User: What chemical problem does this site on the sulfurtransferase complex subunit TusD, from Buchnera aphidicola, pose for a 70-residue minibinder?

Target sequence: MLVYTILVTSSVLESQNSRSAFLFVNSLLHNTSHSIHSIFFYSNGAFNGTTMIKIDEIDLSEKWYKLSKIFSINLYICSTAAQDRGIIPSHIKQCTDLHENIRHGFQLAGLGQLIYAILNTDRFLQF

Starting binder: GNYDEDNFREEEYKGYRLLSLKEEGKWPMFLVVDENGVVVYRNVPKDKAKPSELDEYVEKLKKKVDELLQ

Here is the predicted structure of the unmutated complex.
Amino acid sequence: MLVYTILVTSSVLESQNSRSAFLFVNSLLHNTSHSIHSIFFYSNGAFNGTTMIKIDEIDLSEKWYKLSKIFSINLYICSTAAQDRGIIPSHIKQCTDLHENIRHGFQLAGLGQLIYAILNTDRFLQF
Amino acid sequence: GNYDEDNFREEEYKGYRLLSLKEEGKWPMFLVVDENGVVVYRNVPKDKAKPSELDEYVEKLKKKVDELLQ
């Protein structure tokens, strides 16, 4: 049994890498003894955790959320990547005219949490 | 080292990791992963590879590694 940390750096709009990451993770969790501690969404990968992307993106981000609940996986979006892309977390005090667009089940995180996860798991994959 | 189970194979080849995942008795995905953990090549067979085709697809991964080292 190996424990994985997964980093996703692209959106579904940009390439097939985000869809390949989901296929890998889904098959790993359902078909093997291996597990995933956390999945990090950095750079354009941050769009995998938002509700503001096109209709098709709702399917994939919702699939990520459902998978994370079944297997107790942490879904993290890089705080800086989120800020740079207009992804609005639920805890912004100044959100009177803005609505949060982070998908439920995703959390903001920093580079330190990614590094900690890499150092404390058996395998790291970046898509 | 190599880590195998019924639905998962990991093989080291010239500093890369070759990953094969099986689903429903067939192999839907083959990956080449570099020493930093970056997926640098993927092969997702259109109809999922049969068990008898595993060696053929793994050989394709090794050929890709050889190309990357040139």
């Amino acid at each position: 049994m190996l424990v994985y940390t997964i980093l996703v750096t692209s959106s579904v709009l940009e390439s097939q890498n985000s869809r390949s990451a989901f296929l890998f993770v889904n098959s790993l969790l359902h078909n093997t003894s291996h597990s995933i501690h956390s999945i990090f969404f950095y750079s354009n990968g941050a769009f995998n955790g938002t509700t503001m992307i096109k209709i098709d993106e709702i399917d994939l981000s919702e699939k990520w959320y459902k998978l994370s609940k079944i297997f107790s996986i942490n879904l993290y979006i890089c705080s800086t990547a989120a800020q740079d892309r207009g992804i609005i977390p639920s805890h912004i005090k100044q959100c009177t005219d803005l609505h949060e667009n982070i998908r439920h089940g995703f959390q903001l995180a920093g580079l330190g949490q990614l590094i900690y996860a890499i150092l404390n798991t058996d395998r790291f994959l970046q898509f | 080292g190599n880590y195998d189970e019924d639905n998962f194979r990991e093989e080291e080849y010239k500093g890369y990791r070759l990953l094969s995942l099986k689903e429903e008795g067939k192999w839907p995905m083959f990956l080449v992963v570099d020493e930093n953990g970056v997926v640098v090549y993927r092969n997702v067979p259109k109809d999922k590879a049969k068990p008898s085709e595993l060696d053929e697809y793994v050989e394709k991964l090794k050929k890709k590694v050889d190309e990357l080292l040139q």

Model: It mixes oily and polar surface. The target's F24 and L28, on a helix, and L125 and F127, on a strand, offer hydrophobic side chains to bury. Around them are a charged R123, backbone groups available for hydrogen bonding and a polar loop from T32 to H34. A binder has to cover the first kind of surface while satisfying the second. All structures and effects on binding here are computed, not measured.

User: The first trial is E11I/L54Y. The binder's E11, in strand 1, and L54, in its helix, make no steady contact with the target. What happens?

Model: The pair is expected to hurt badly, and no reliable pose emerges. Interface contacts don't explain this, though a disturbed binder fold might.

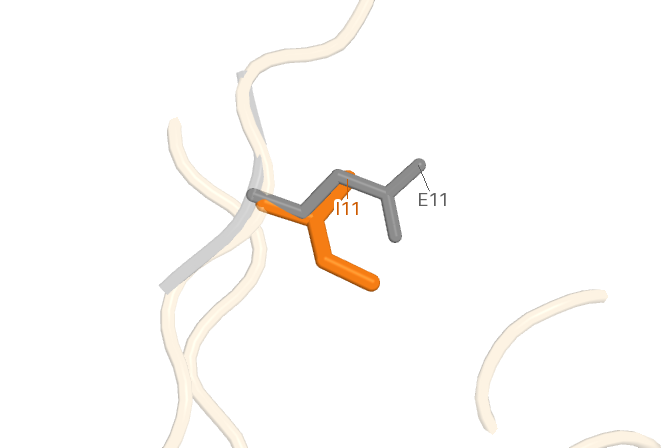
E11I, with no target residue near enough to draw; close-ups show the old side chain in gray, the new one in orange and target residues in blue. In every panel, a dashed line is a polar contact in that particular model; the text goes by what most predictions agree on, which may be fewer bonds.

User: What about R17L/L19V in strand 2? R17 lies near the target's like-charged R123 and hydrogen bonds to its F124 backbone, while L19 rests on target F24 and L125.

Model: This is expected to hurt severely, leaving the binder's placement uncertain. Valine may reach the hydrophobic patch less well, but either mutation could be responsible.

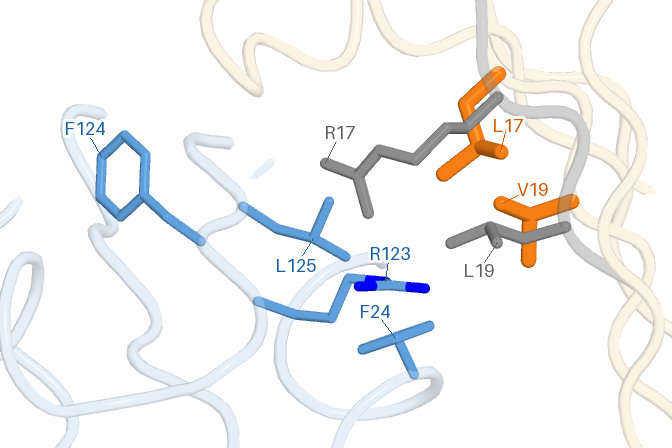
R17L/L19V with target F24, R123, F124 and L125.

User: F8, in strand 1, lies against target L28, T32 and H34. How does F8K fare?

Model: It is expected to hurt a great deal, and the model finds no convincing pose. Lysine probably cannot replace the ring's broad surface, and burying its charge beside a leucine would be costly.

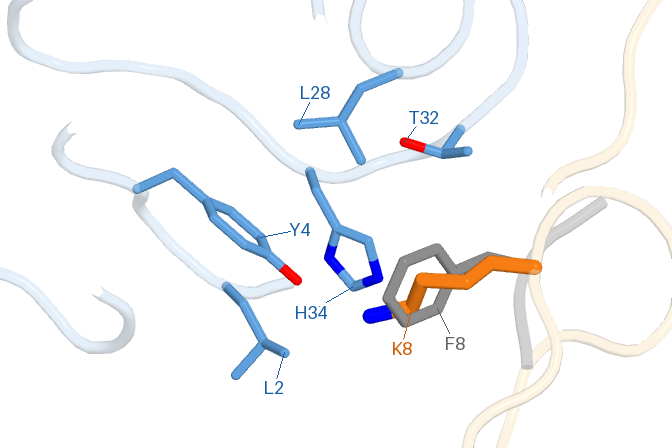
F8K with target L2, Y4, L28, T32 and H34.

User: And E23Q/M29I? E23, in strand 2, grazes target S27 and N31, and M29, in strand 3, lies on target S20, L23 and F24.

Model: Together they are expected to hurt heavily, with no dependable pose. Branched isoleucine may fit the helix less well than flexible methionine, but the lost charge at binder position 23 could also matter.

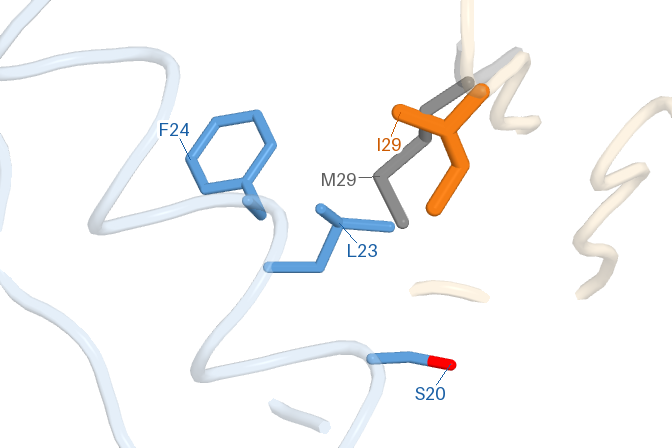
M29I with target S20, L23 and F24.

User: What does R17E do, reversing the charge that sits near target R123 and the F124 backbone?

Model: It is expected to hurt greatly, and the pose becomes uncertain. Simple charge matching would suggest the opposite. Since the leucine variant also fares poorly, arginine may supply a useful reach or support the binder's own sheet, though the contacts don't settle it.

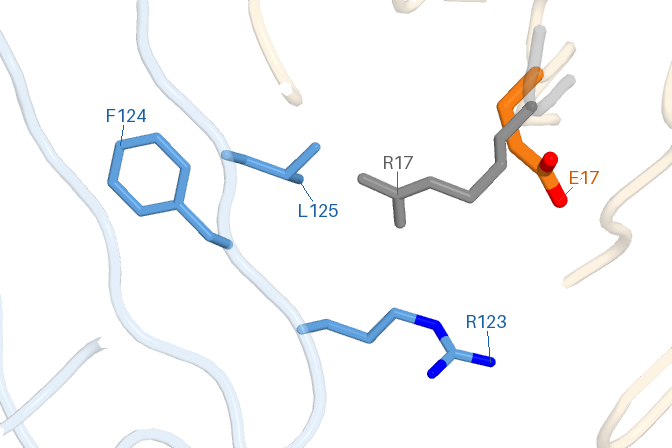
R17E with target R123, F124 and L125.

User: V33, in strand 3, touches target L125. What comes of V33H?

Model: Expect it to hurt considerably, as no reliable complex is predicted. A larger, polar ring probably suits this hydrophobic contact poorly.

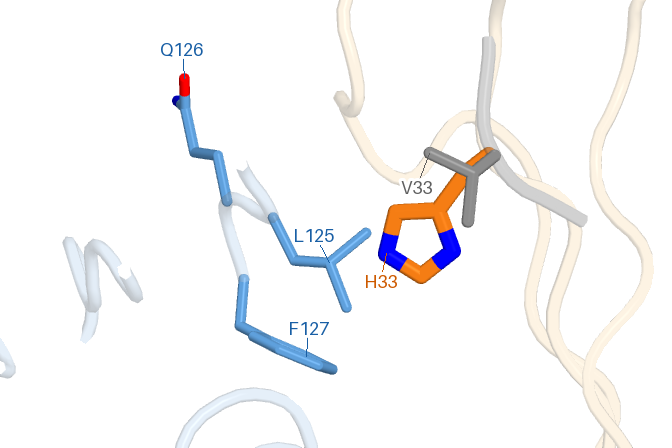
V33H with target L125, Q126 and F127.

User: Next is L21M/P28S. L21, in strand 2, contacts target F24 and S27, while P28, in strand 3, has no steady partner.

Model: This pair is expected to help, and it becomes the current lead. M21 keeps those contacts and reaches target L28, while S28 stays off the interface. The binder's F8 gains target F24, although Y3 loses target L2 and E5 loses its hydrogen bonds to target S33. Methionine's reach may improve the packing, and removing proline may ease the strand, but their contributions aren't separated.

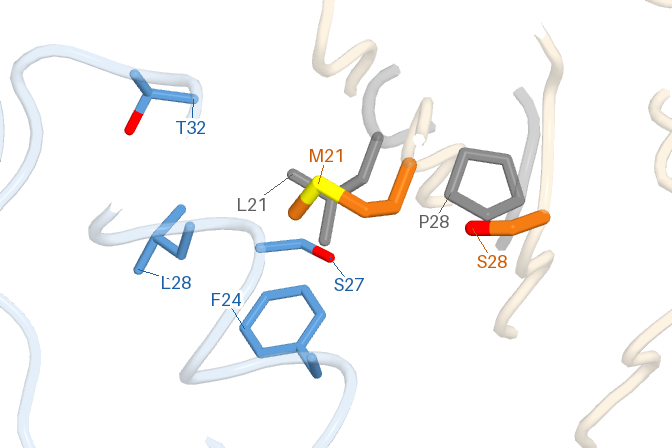
L21M/P28S with target F24, S27, L28 and T32.

User: The loop residue V38 sits against target Q126. What does V38I do?

Model: It is expected to leave binding about the same, so the current lead stays. Isoleucine touches the same glutamine, and its extra carbon apparently adds little.

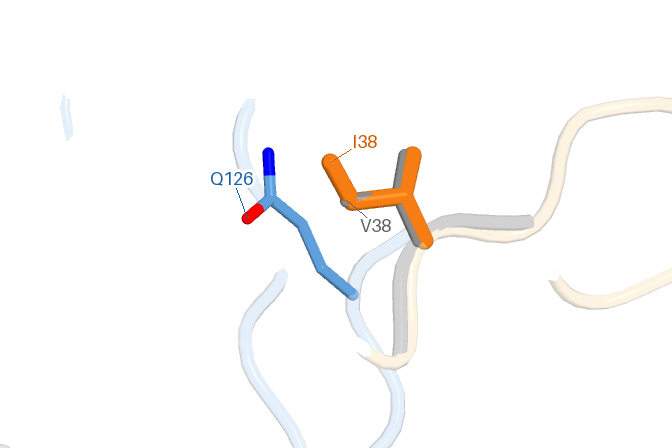
V38I with target Q126.

User: In the current lead, the loop residue D4 contacts target T32 and H34 and hydrogen bonds to target S33, including its backbone. What about D4F?

Model: That is expected to hurt. The binder adopts a different pose, with F4 on target G86 and I88. A phenyl ring cannot replace aspartate's hydrogen bonds, which may help hold the original placement.

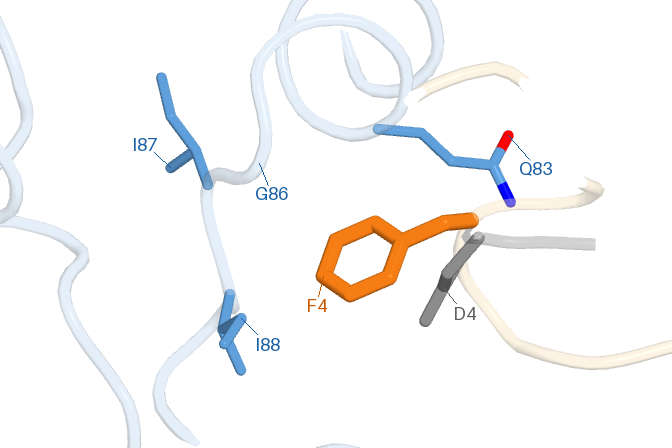
D4F with target Q83, G86, I87 and I88.

User: How does Y3N/L19W fare? The loop residue Y3 now lies on target N31 and T32, bonding to the N31 backbone, and L19 covers target F24 and L125.

Model: It is expected to hurt substantially. N3 has no steady contact, while W19 keeps leucine's partners and adds target Y4. Elsewhere, N7 loses its bond to the target N31 backbone, F8 loses target H34 and M21 loses target L28. Tryptophan may crowd its neighbors off the surface, though removing the tyrosine could contribute too.

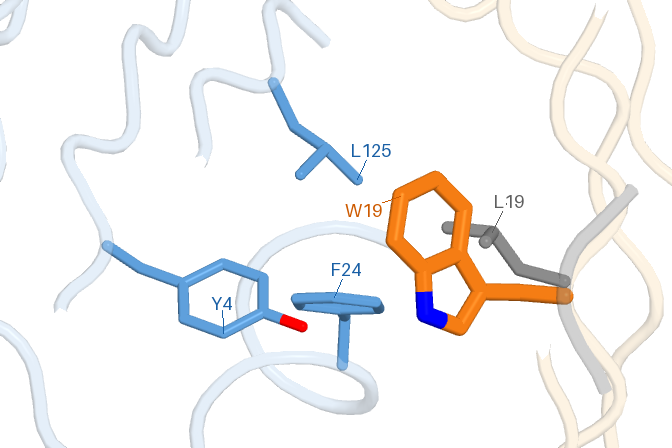
L19W with target Y4, F24 and L125.

User: Then D4S/M21L? D4 holds the target's loop from T32 to H34, and M21 spans target F24, S27 and L28.

Model: The combination is expected to hurt sharply. S4 makes no steady contact, and L21 retains only target F24. Both the loop attachment and the helix packing appear to suffer, so this doesn't isolate methionine's value.

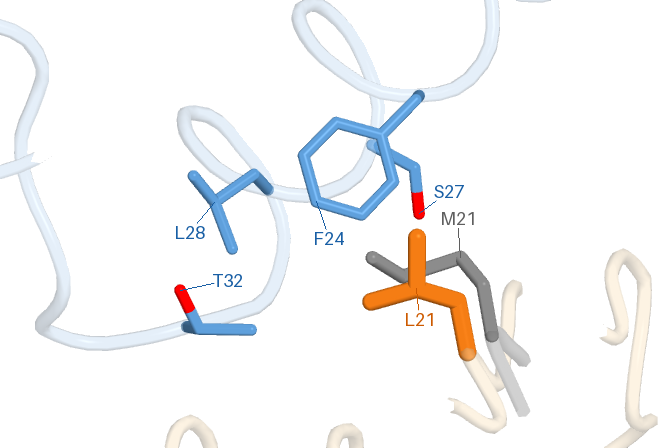
M21L with target F24, S27, L28 and T32.

User: What about L19V/L31A? L19 lies on target F24 and L125, and L31, in strand 3, on target F24 and F127.

Model: These are expected to hurt markedly. The pose changes, with V19 only brushing target F124 and A31 making no steady contact. Shortening both leucines probably leaves too little to cover the hydrophobic patch.

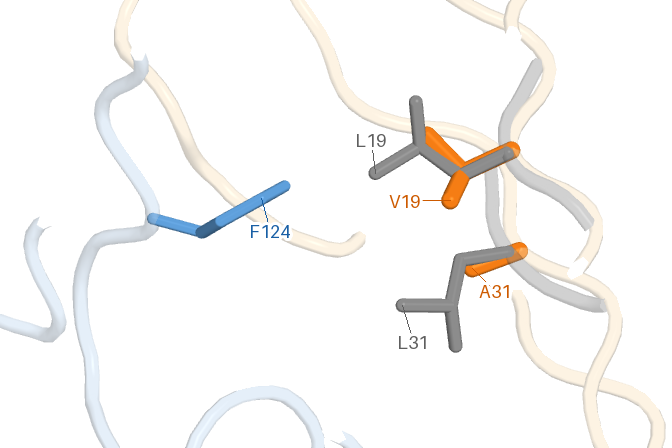
L19V/L31A with target F124.

User: And Y3M/L19A, replacing the tyrosine on target N31 and T32 and the leucine on target F24 and L125?

Model: It is expected to hurt. M3 just grazes its old partners, A19 has no steady contact, and F8 loses target L28, although R17 gains packing against target R123. Lost hydrophobic coverage is a plausible cause. Still, this setback is milder than either involving L19V, so side-chain size at position 19 cannot alone explain those results.

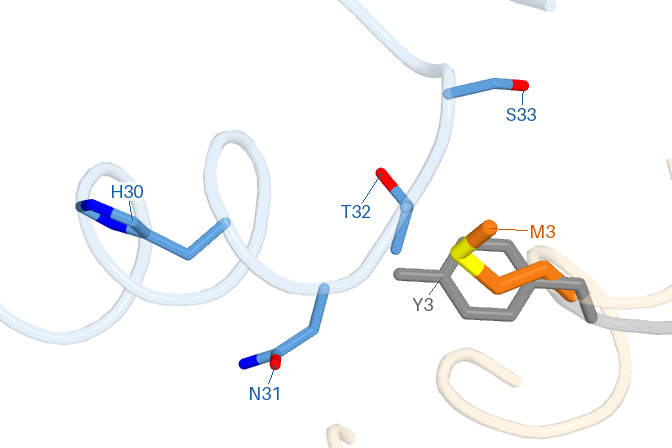
Y3M with target H30, N31, T32 and S33.

User: E10, in strand 1, forms a salt bridge with target R123. What does E10I do?

Model: This one is expected to hurt a lot. The binder shifts to another pose, where I10 touches target Q126. Isoleucine cannot pair with arginine's charge, suggesting that the salt bridge helps position the sheet.

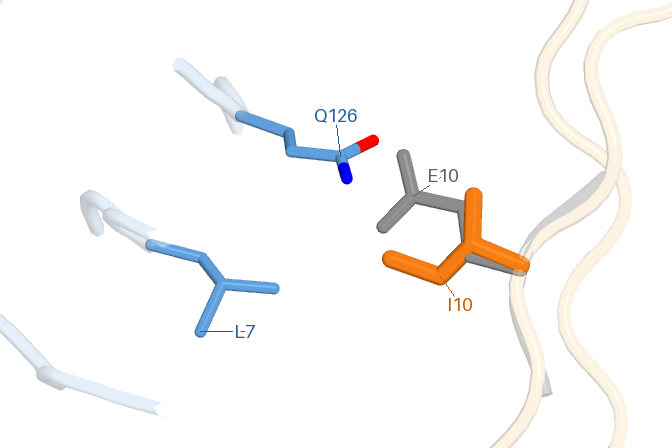
E10I with target L7 and Q126.

User: E23 makes only glancing contact with target S27 in the current lead. How about E23H?

Model: It is expected to hurt badly, with no trustworthy pose. So faint a contact doesn't explain that. Both this and the earlier E23Q variant remove the negative charge, which may matter to the binder's fold or its overall electrostatics.

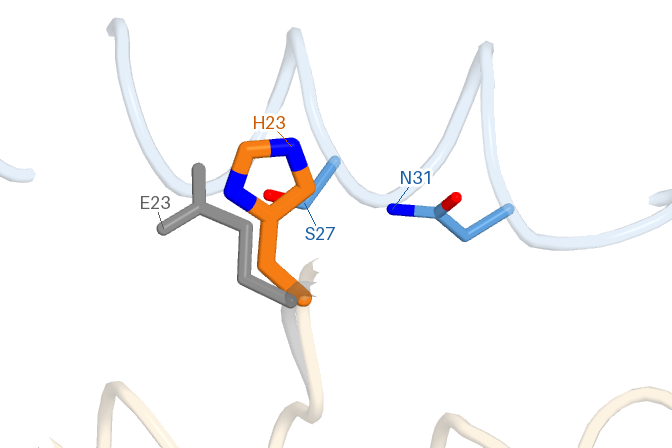
E23H with target S27 and N31.

User: R42, in strand 4, leans on target Q16 and hydrogen bonds to target S20. What happens with R42E?

Model: It is expected to help, and the current lead now carries it along with L21M/P28S. E42 keeps a hydrogen bond to target S20 but leaves Q16. The binder's Y3 regains target L2 and makes a backbone hydrogen bond with target H34, E5 gains target T32, and F8 loses target F24. Glutamate can accept a bond from serine, and its shorter side chain or opposite charge may let the binder settle better.

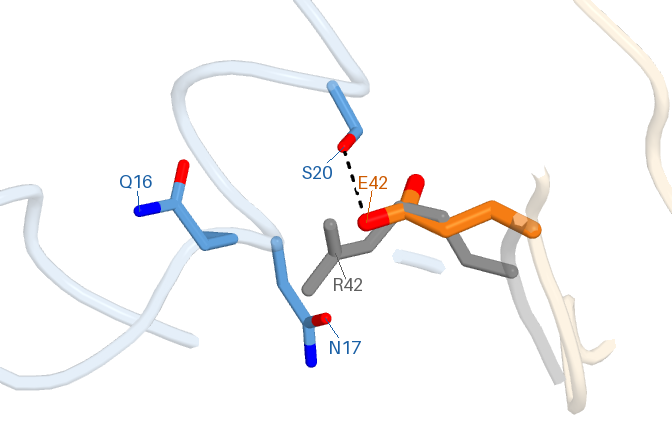
R42E with target Q16, N17 and S20.

User: What about F8L/V33I? F8 contacts target L28, T32 and H34, and V33 contacts target L125.

Model: The pair is expected to hurt. I33 still meets target L125, but L8 keeps only target T32. Y3 also loses its bond to target H34, and E5 its packing on target T32 and S33. The aromatic ring may brace this region, though V33I could share the blame.

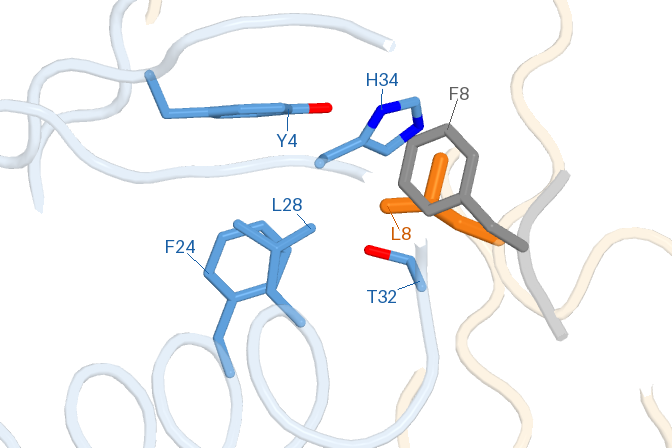
F8L with target Y4, F24, L28, T32 and H34.

User: The loop residue V39 makes a backbone-to-backbone hydrogen bond with target Q126 and touches target F127. How does V39I fare?

Model: It is expected to hurt. Both interactions remain, and F8 even regains target F24, so the contacts offer no clear explanation. The extra bulk may fit less comfortably.

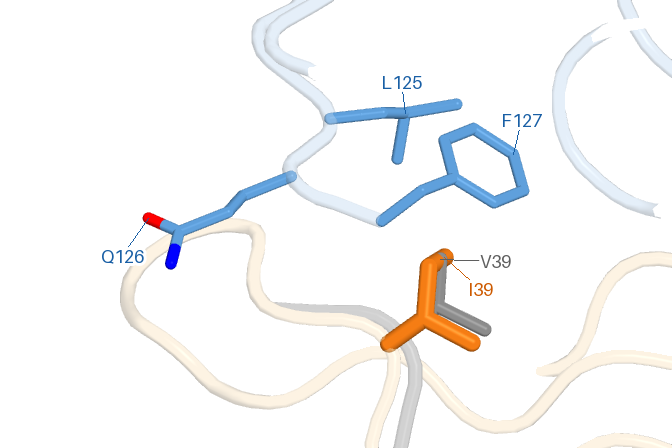
V39I with target L125, Q126 and F127.

User: And Y3M/V38L? Y3 now touches target L2 and has a backbone hydrogen bond with target H34, while V38 sits against target Q126.

Model: These are expected to hurt, so the current lead stands. M3 has no steady contact, whereas L38 still meets target Q126. Both Y3M variants loosen this position's contacts, which points toward the tyrosine, although neither tests it alone.

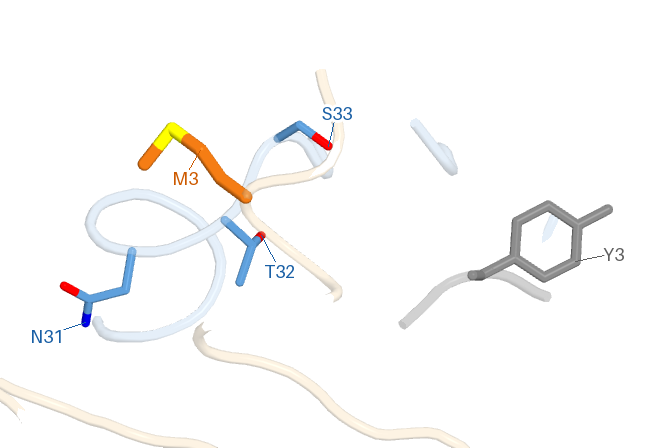
Y3M with target N31, T32 and S33.

User: Which design is best overall?

Model: The one carrying L21M/P28S/R42E. Its predicted binding is far better than the starting design's, and its interface is modelled with confidence.

Final binder: GNYDEDNFREEEYKGYRLLSMKEEGKWSMFLVVDENGVVVYENVPKDKAKPSELDEYVEKLKKKVDELLQ

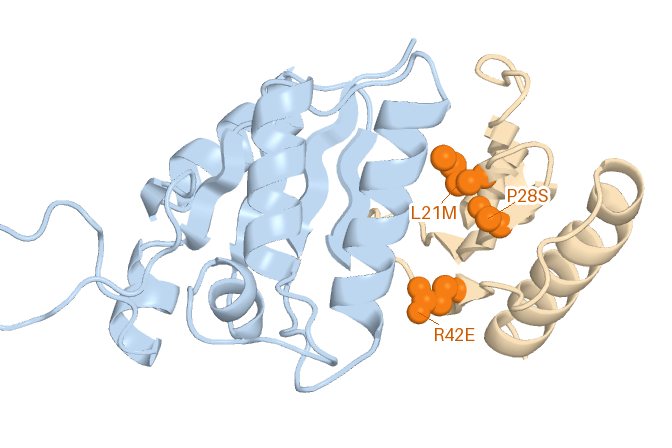
The whole final complex, with the target in pale blue, the binder in pale orange and side chains that differ from the start as orange spheres.

User: What does this target want from a binder?

Model: The predictions favor a sheet that lays fitted hydrophobic side chains across the target's helix and strand. The binder's L19, M21, M29 and L31 surround target F24, with L19 and V33 covering target L125, and L31 and V39 meeting target F127. An aromatic F8 links target L28 to the neighboring loop. Small valines are favored at binder positions 33 and 39, while position 38 tolerates isoleucine.

Around that core, the predictions favor polar attachments. The binder's E10 pairs with target R123, E42 bonds to target S20, and the backbones of G37 and V39 bond to target Q126. Its loop bearing Y3, D4, E5 and N7 suits the target's stretch from N31 to H34.

They disfavor putting charged or polar groups into the hydrophobic contacts, shrinking the central leucines, adding bulk merely to gain contacts, and replacing the acidic D4 or E10 with oily residues. They also favor keeping the binder's R17 and E23, even though one sits beside a like charge and the other hardly meets the target.